Designing a minibinder against a bacterial response regulator

The target was a response regulator transcription factor from the Terrabacteria group, possibly a single domain of it.

Target sequence: MPLTKRELEIVRLIAHDMTTREIANTLFISERTVETHVTNMLNKLGLNSRVQLTRWFASIHDTGPIVAANDT

Starting binder sequence: MSPEERYERKKRIYQRGDAAYERLIDAQGGLSAADKGRALDAFSAWADRVIDGEDPDTAISAFLDVLRDVGIDAANIERLEADLYEIVA

Structure prediction before any mutation:
Amino acid sequence: MPLTKRELEIVRLIAHDMTTREIANTLFISERTVETHVTNMLNKLGLNSRVQLTRWFASIHDTGPIVAANDT
Amino acid sequence: MSPEERYERKKRIYQRGDAAYERLIDAQGGLSAADKGRALDAFSAWADRVIDGEDPDTAISAFLDVLRDVGIDAANIERLEADLYEIVA
């Protein structure tokens, strides 16, 4: 899997319907940096939208337990 | 380290680190999306290593090595290095 720990944190928050501003506040980074993370994830996965990204995230958790990567 | 101390350390490192990272990217300009992605991944890795208490010299050196590999100008790397050492001081 090409996503970093930080990217997994972000996609999980997106999947919980958090806005870019809310994500930035939660992770202590700028909204611009959040957008760069999203762009990087989309490029890594060959996806084109946040909707596709959340669907991808759901697909890797569809058959297994919840990943405990979000420690904060 | 208590959960409160770890939270405050994470907040400080990421807030200050993100500001320094943004200044670097703005000063450099012209990076491909792939190279920006590599630089951003290296920033996140540096932050996590420092938050976990790893030796600052080692964590900073690894971050700067990635920046050199993607072709960021030496002057911009020097500015970031100074910023990173201030952050971890």
């Amino acid at each position: 899997m090409p996503l970093t720990k930080r990217e997994l944190e972000i996609v999980r928050l997106i999947a919980h319907d958090m806005t870019t501003r809310e994500i930035a506040n939660t992770l202590f980074i700028s909204e611009r940096t959040v957008e760069t993370h999203v762009t990087n994830m989309l490029n890594k996965l060959g996806l084109n939208s946040r909707v596709q990204l959340t669907r991808w995230f759901a697909s890797i958790h569809d058959t297994g337990p919840i990943v405990a990567a979000n420690d904060t | 380290m208590s959960p409160e101390e770890r939270y405050e350390r994470k907040k400080r490192i990421y807030q200050r680190g993100d500001a320094a990272y943004e200044r670097l990217i703005d000063a450099q300009g012209g990076l491909s999306a792939a190279d920006k992605g590599r630089a951003l991944d290296a920033f996140s890795a540096w932050a996590d290593r420092v938050i976990d208490g790893e030796d600052p010299d080692t964590a900073i050196s690894a971050f700067l090595d990635v920046l050199r590999d993607v072709g960021i100008d030496a002057a911009n790397i020097e500015r970031l290095e100074a910023d990173l050492y201030e952050i971890v001081a």

Nothing here was measured: every structure and every effect on binding came from computational prediction.

1. Y7L/K10I/D41Y was predicted to impair binding severely. In the starting design, the binder's Tyr7 and Lys10, on helix 1, lay against the target's Phe28. Its Asp41, on helix 2, touched the target's Thr4, hydrogen-bonded to Asn40 and formed a salt bridge with Lys44, despite sitting near the negative Glu7. The variant could not be placed reliably on the target. Losing that charge pair may have mattered, but we could not separate the three substitutions.

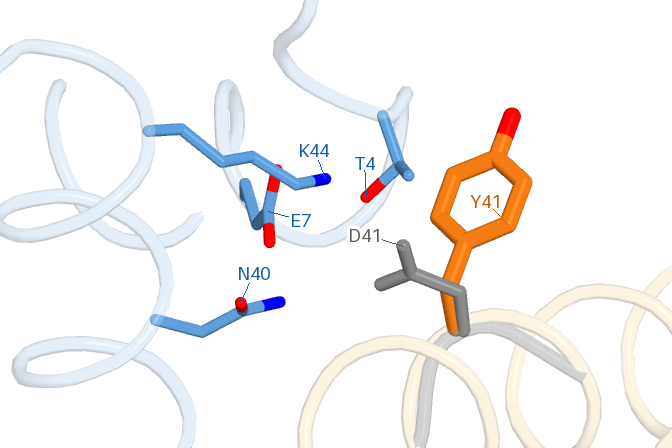
D41Y overlaid on the earlier pose near target Thr4, Glu7, Asn40 and Lys44, with the old side chain gray, the new one orange and target residues blue. Only one of the repeated predictions is pictured each time, with dashes for its possible hydrogen bonds; only those that persist from model to model count as bonds in the text.

2. Incorporating D18E was predicted to reduce affinity sharply. The binder's Asp18, on helix 1, had rested against the target's Ile29 and Thr33 while hydrogen-bonding to Thr33 and to both the backbone and side chain of Ser30. With glutamate, no dependable binding arrangement emerged. Since the charge was unchanged, the likely problem was reach: an extra methylene could carry the carboxylate past its partners.

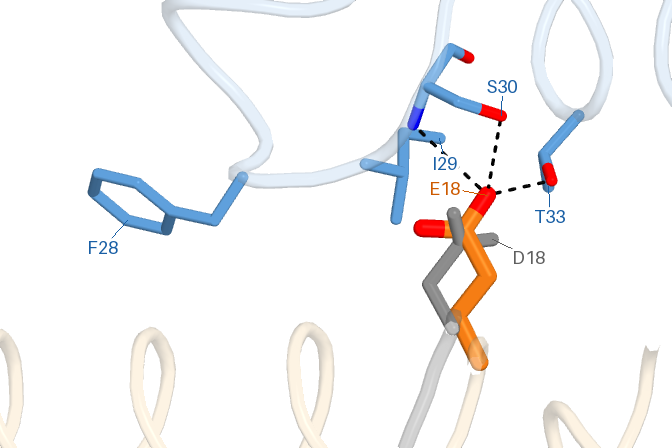
D18E beside target Phe28, Ile29, Ser30 and Thr33.

3. With the working design, still our starting sequence, as the baseline, G37D lowered the computed affinity. The binder's Gly37, on helix 2, had only grazed the target's Asn40. Aspartate leaned against that residue and formed a salt bridge with the target's Lys44, but also came near Glu7. Meanwhile the binder's Asp41 lost both its Lys44 bridge and its proximity to Glu7. The new acid apparently just took over an existing role, while adding bulk where there may have been little room.

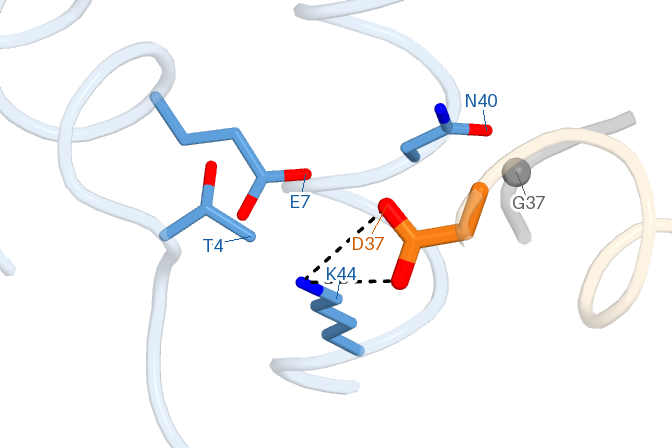
G37D with target Thr4, Glu7, Asn40 and Lys44.

4. When we introduced D41F, what we saw in the prediction was much looser binding. The model could not settle on a position for the binder. Phenylalanine could supply neither Asp41's hydrogen bond to the target's Asn40 nor its salt bridge to Lys44, so a greasy ring seemed a poor match for this polar patch. It also suggested that the tyrosine in step 1 could have been harmful by itself.

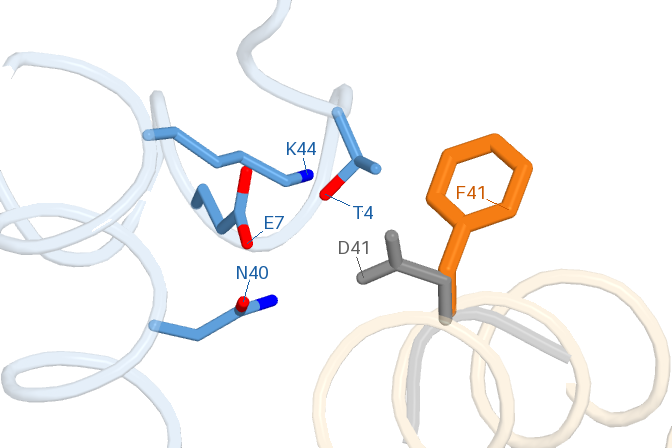
D41F overlaid on the earlier pose, near target Thr4, Glu7, Asn40 and Lys44.

5. K11Q/A33P/L40F weakened the modelled binding a great deal. The binder's Lys11 had lain against the target's Phe28. On helix 2, Ala33 had brushed the target's Asn43, and Leu40 had nestled against Thr36 and His37. The variant yielded no trustworthy complex. Proline can disturb a helix, and phenylalanine may have been too large for the leucine's place, but no substitution could be singled out.

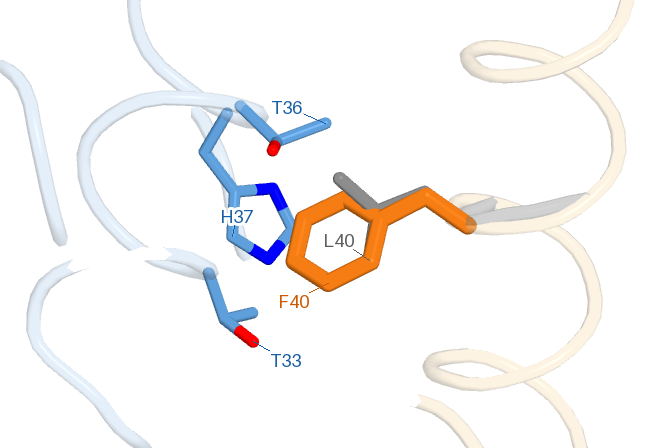
L40F overlaid on the earlier pose, near target Thr33, Thr36 and His37.

6. Incorporating D18P was expected to cut affinity heavily, and the binder's placement became uncertain. Proline had no way to reproduce the aspartate's side-chain hydrogen bonds to the target's Ser30 and Thr33, and it may also have bent helix 1. Together with step 2, this pointed to a need for a precisely positioned polar group.

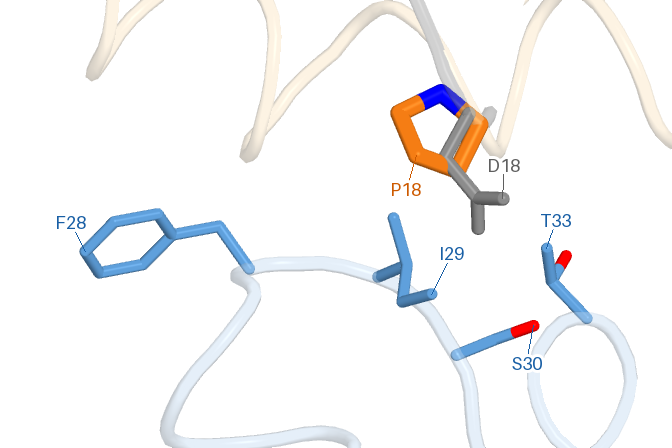
D18P overlaid on the earlier pose, near target Phe28, Ile29, Ser30 and Thr33.

7. Against the working design, D41E raised the predicted affinity. The binder's Glu41 kept the contact with the target's Thr4 and the salt bridge to Lys44, remained near Glu7, and gave up the hydrogen bond to Asn40. The contacts alone therefore did not explain the gain. Perhaps the longer side chain met the lysine more comfortably, or glutamate's greater liking for helices steadied helix 2. This variant became the working design.

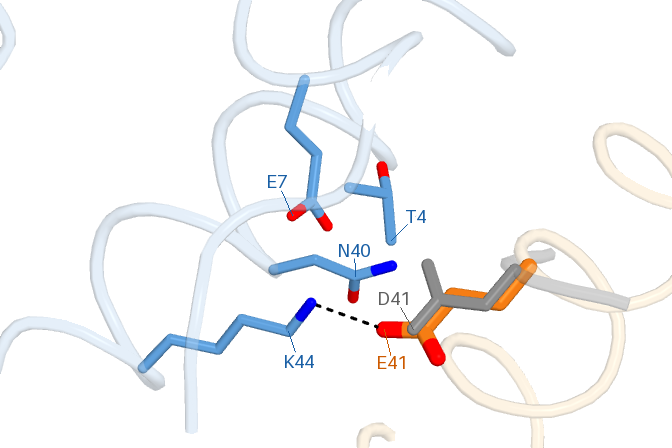
D41E among target Thr4, Glu7, Asn40 and Lys44.

8. When we introduced A33V, the model showed essentially steady binding. The binder's Ala33 had been skimming the target's Asn40 in the working design, and valine made similarly faint contact with Thr39 and Asn43. Nearby, the binder's Lys36 now touched the target's Thr36, the Gly37 backbone hydrogen-bonded to Asn40, and Leu40 reached Thr33. These additions brought no clear benefit. Position 33 seemed peripheral, and we kept alanine.

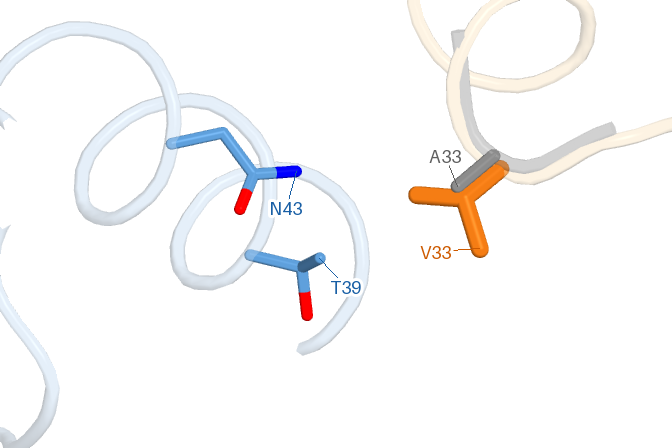
A33V next to target Thr39 and Asn43.

9. E41R was predicted to do serious damage to binding. No convincing complex was found once the binder's Glu41, the partner of the target's Lys44, became positive. Arginine might in principle have paired with the target's Glu7, but it would also have faced the lysine with a like charge. The results at this position suggested that complementing Lys44 mattered more than avoiding Glu7.

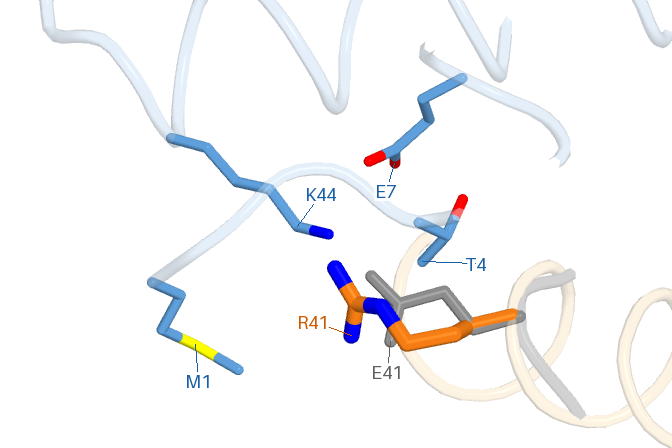
E41R overlaid on the earlier pose, near target Met1, Thr4, Glu7 and Lys44.

10. Incorporating K10R/K11E/Y14R was predicted to reduce affinity drastically. All three original binder residues had touched the target's Phe28. Tyr14 had also lain against Arg6 and Ile29, and Lys10 had sat near the positive charge of Arg6. The variant had no well-defined position on the target. Removing an aromatic ring and crowding Arg6 with arginines offered a plausible explanation, though the glutamate could also have contributed.

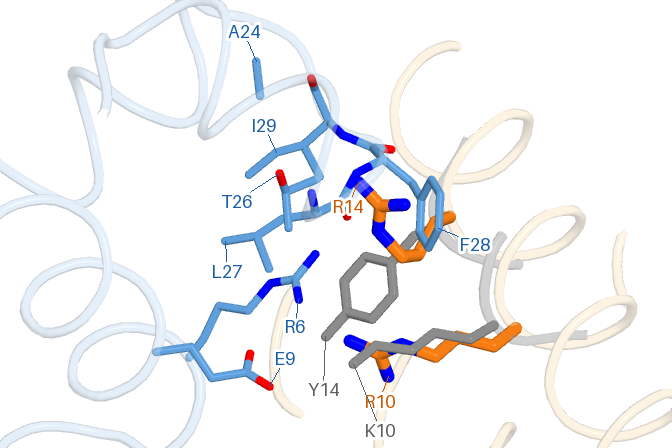
Y14R and K10R overlaid on the earlier pose, with target residues including Arg6, Leu27, Phe28 and Ile29.

11. Compared with the working design, G37V greatly lowered the computed affinity. Valine pressed on the target's Asn40, which glycine had only grazed. Over on helix 1, the binder's Glu22 gained a hydrogen bond to the target's Thr33 but lost its salt bridge to Arg32. That distant change hinted that the added bulk had shifted the binder. As in step 3, a side chain here appeared to cost more than it offered.

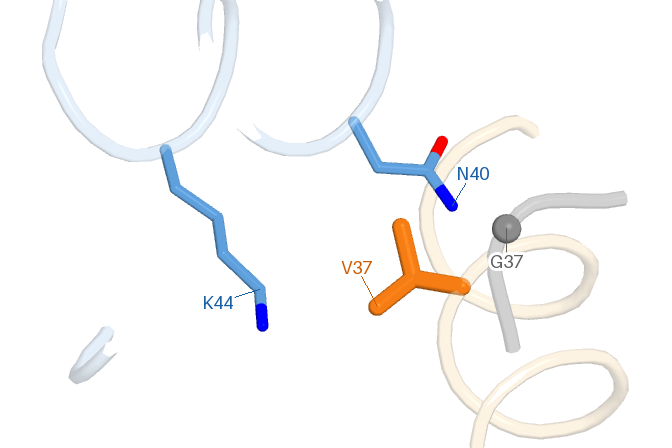
G37V beside target Asn40 and Lys44.

12. When we introduced K11F, what the prediction gave us was far looser binding. The binder's Lys11 had rested on the target's Phe28, presumably through the hydrocarbon part of its side chain. A second ring might have stacked there, yet the variant found no reliable placement. The contacts did not reveal why; possibly the site needed a slender, flexible side chain.

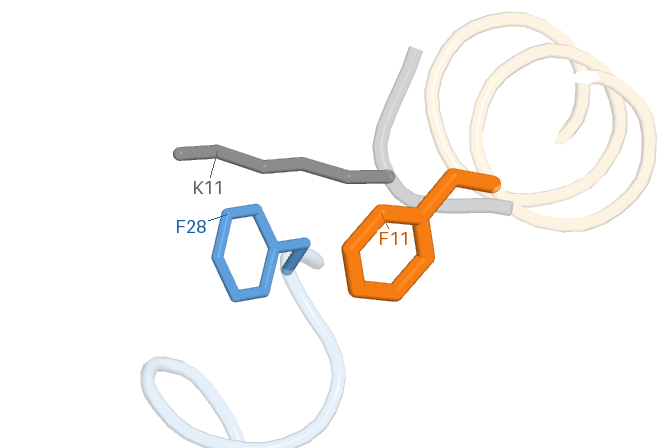
K11F next to target Phe28.

13. K10Q/E22N/K36L was predicted to improve binding. The binder's Gln10 only brushed the target's Phe28, but it removed the positive charge that lysine had held near Arg6. At position 22, glutamate had hydrogen-bonded to the target's Ser30 and paired with Arg32; asparagine gave up the salt bridge and hydrogen-bonded to both Ser30 and Thr33. Neither lysine nor leucine at binder position 36 made lasting contact. Elsewhere, Glu41 gained a hydrogen bond to the target's Asn40, and Asp18 stopped packing against Thr33 while still hydrogen-bonding to it. Less repulsion and better polar pairing may both have helped, but none of the substitutions was tested alone. We carried all three into the working design.

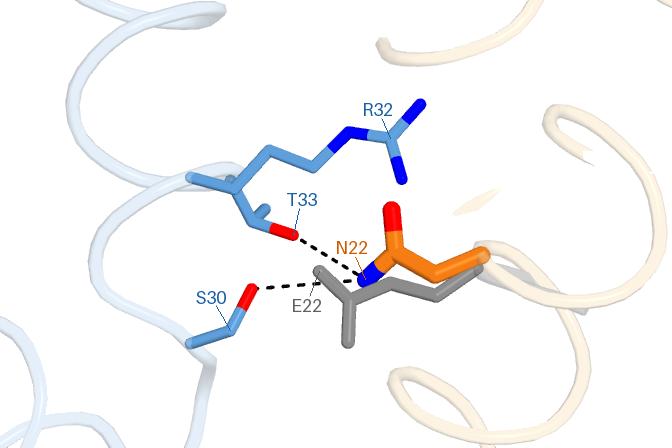
E22N with target Ser30, Arg32 and Thr33.

14. Incorporating D18N/G37H was expected to reduce affinity steeply, and the complex could no longer be modelled with confidence. Asparagine matched the size of the binder's Asp18 but lacked its charge and replaced an oxygen with a donor group, which could have upset the hydrogen bonds to the target's Ser30 and Thr33. Histidine put a ring where Gly37 had just cleared the target's Asn40. Both positions had already proved sensitive, so either could have been responsible.

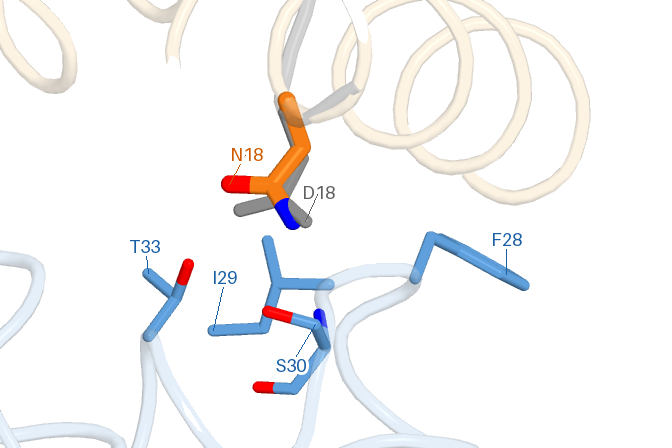
D18N overlaid on the earlier pose, near target Phe28, Ile29, Ser30 and Thr33.

15. With the working design as the baseline, Y14W/Y21F raised the modelled affinity. The binder's Tyr14 had hydrogen-bonded to the target's Arg6 and lain against Arg6, Phe28 and Ile29. Tryptophan kept the packing with Arg6 and Phe28 but lost the rest. Position 21 made no persistent target contact with either ring, while the neighboring Asn22 now leaned on the target's Arg32. The broader indole may have covered Arg6 and Phe28 better, although an indirect effect of Phe21 was also possible. Both substitutions joined the working design.

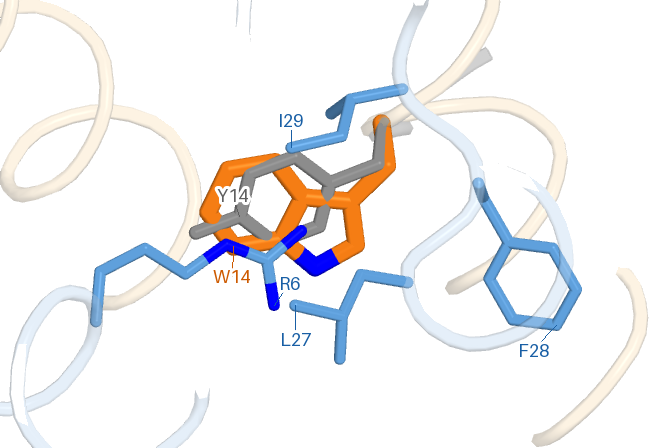
Y14W among target Arg6, Leu27, Phe28 and Ile29.

16. When we introduced W14E/D18L, the computed binding was much looser, with no credible placement of the binder. Glutamate might have attracted the target's Arg6, but it removed the ring that had covered Arg6 and Phe28. Leucine's side chain could make none of Asp18's hydrogen bonds to the target's Ser30 and Thr33. Either loss might have sufficed, and the working design stayed as it was.

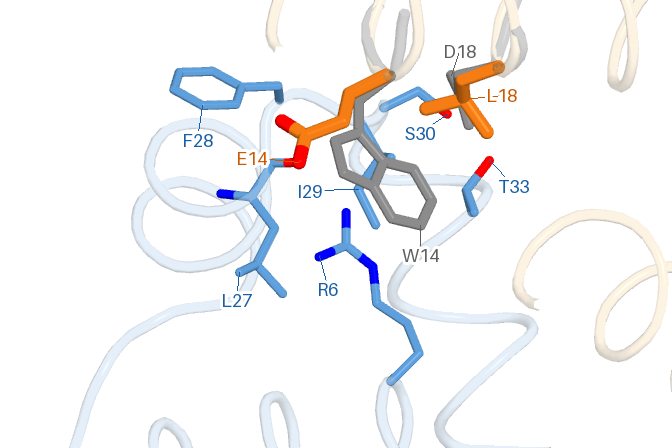
D18L and W14E overlaid on the earlier pose, near target Arg6, Leu27, Phe28, Ile29, Ser30 and Thr33.

The best design overall came from step 15 and carried K10Q/Y14W/Y21F/E22N/K36L/D41E. It was predicted to bind far better than the starting design, with a confidently modelled interface.

Final binder sequence: MSPEERYERQKRIWQRGDAAFNRLIDAQGGLSAADLGRALEAFSAWADRVIDGEDPDTAISAFLDVLRDVGIDAANIERLEADLYEIVA

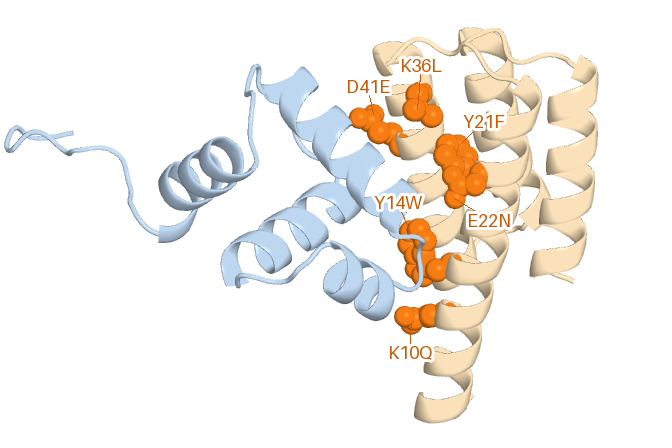
The whole final complex, with the target pale blue, the binder pale orange and the side chains that differ from the start as orange spheres.

So what did this target want? On binder helix 1, the predictions favored packing around the target's Phe28, supplied by Tyr7, Lys11, Gln15 and an aromatic residue at 14, with tryptophan in the best design also covering Arg6. Gln15 added a backbone-to-backbone hydrogen bond with Phe28. Aspartate at 18 appeared central, bonding to the target's Ser30 and Thr33, and every variant lacking it fared far worse. Asn22 shared those partners, Asp26 paired with the target's Arg32, and neutral Gln10 avoided a like charge near Arg6, though their individual worth was untested.

On helix 2, the predictions favored an acid at 41, preferably glutamate, facing the target's Lys44, and glycine at 37 beside Asn40. In the final model, the binder's Leu36 and Leu40 lay against the target's Thr36, Leu40 also met His37, and Ser44 touched Arg6. The predictions argued against replacing Asp18 even conservatively, adding bulk at 37, and putting phenylalanine at 11 or an aromatic or positive residue at 41. Less directly, they also discouraged trading the ring at 14 for a charged side chain.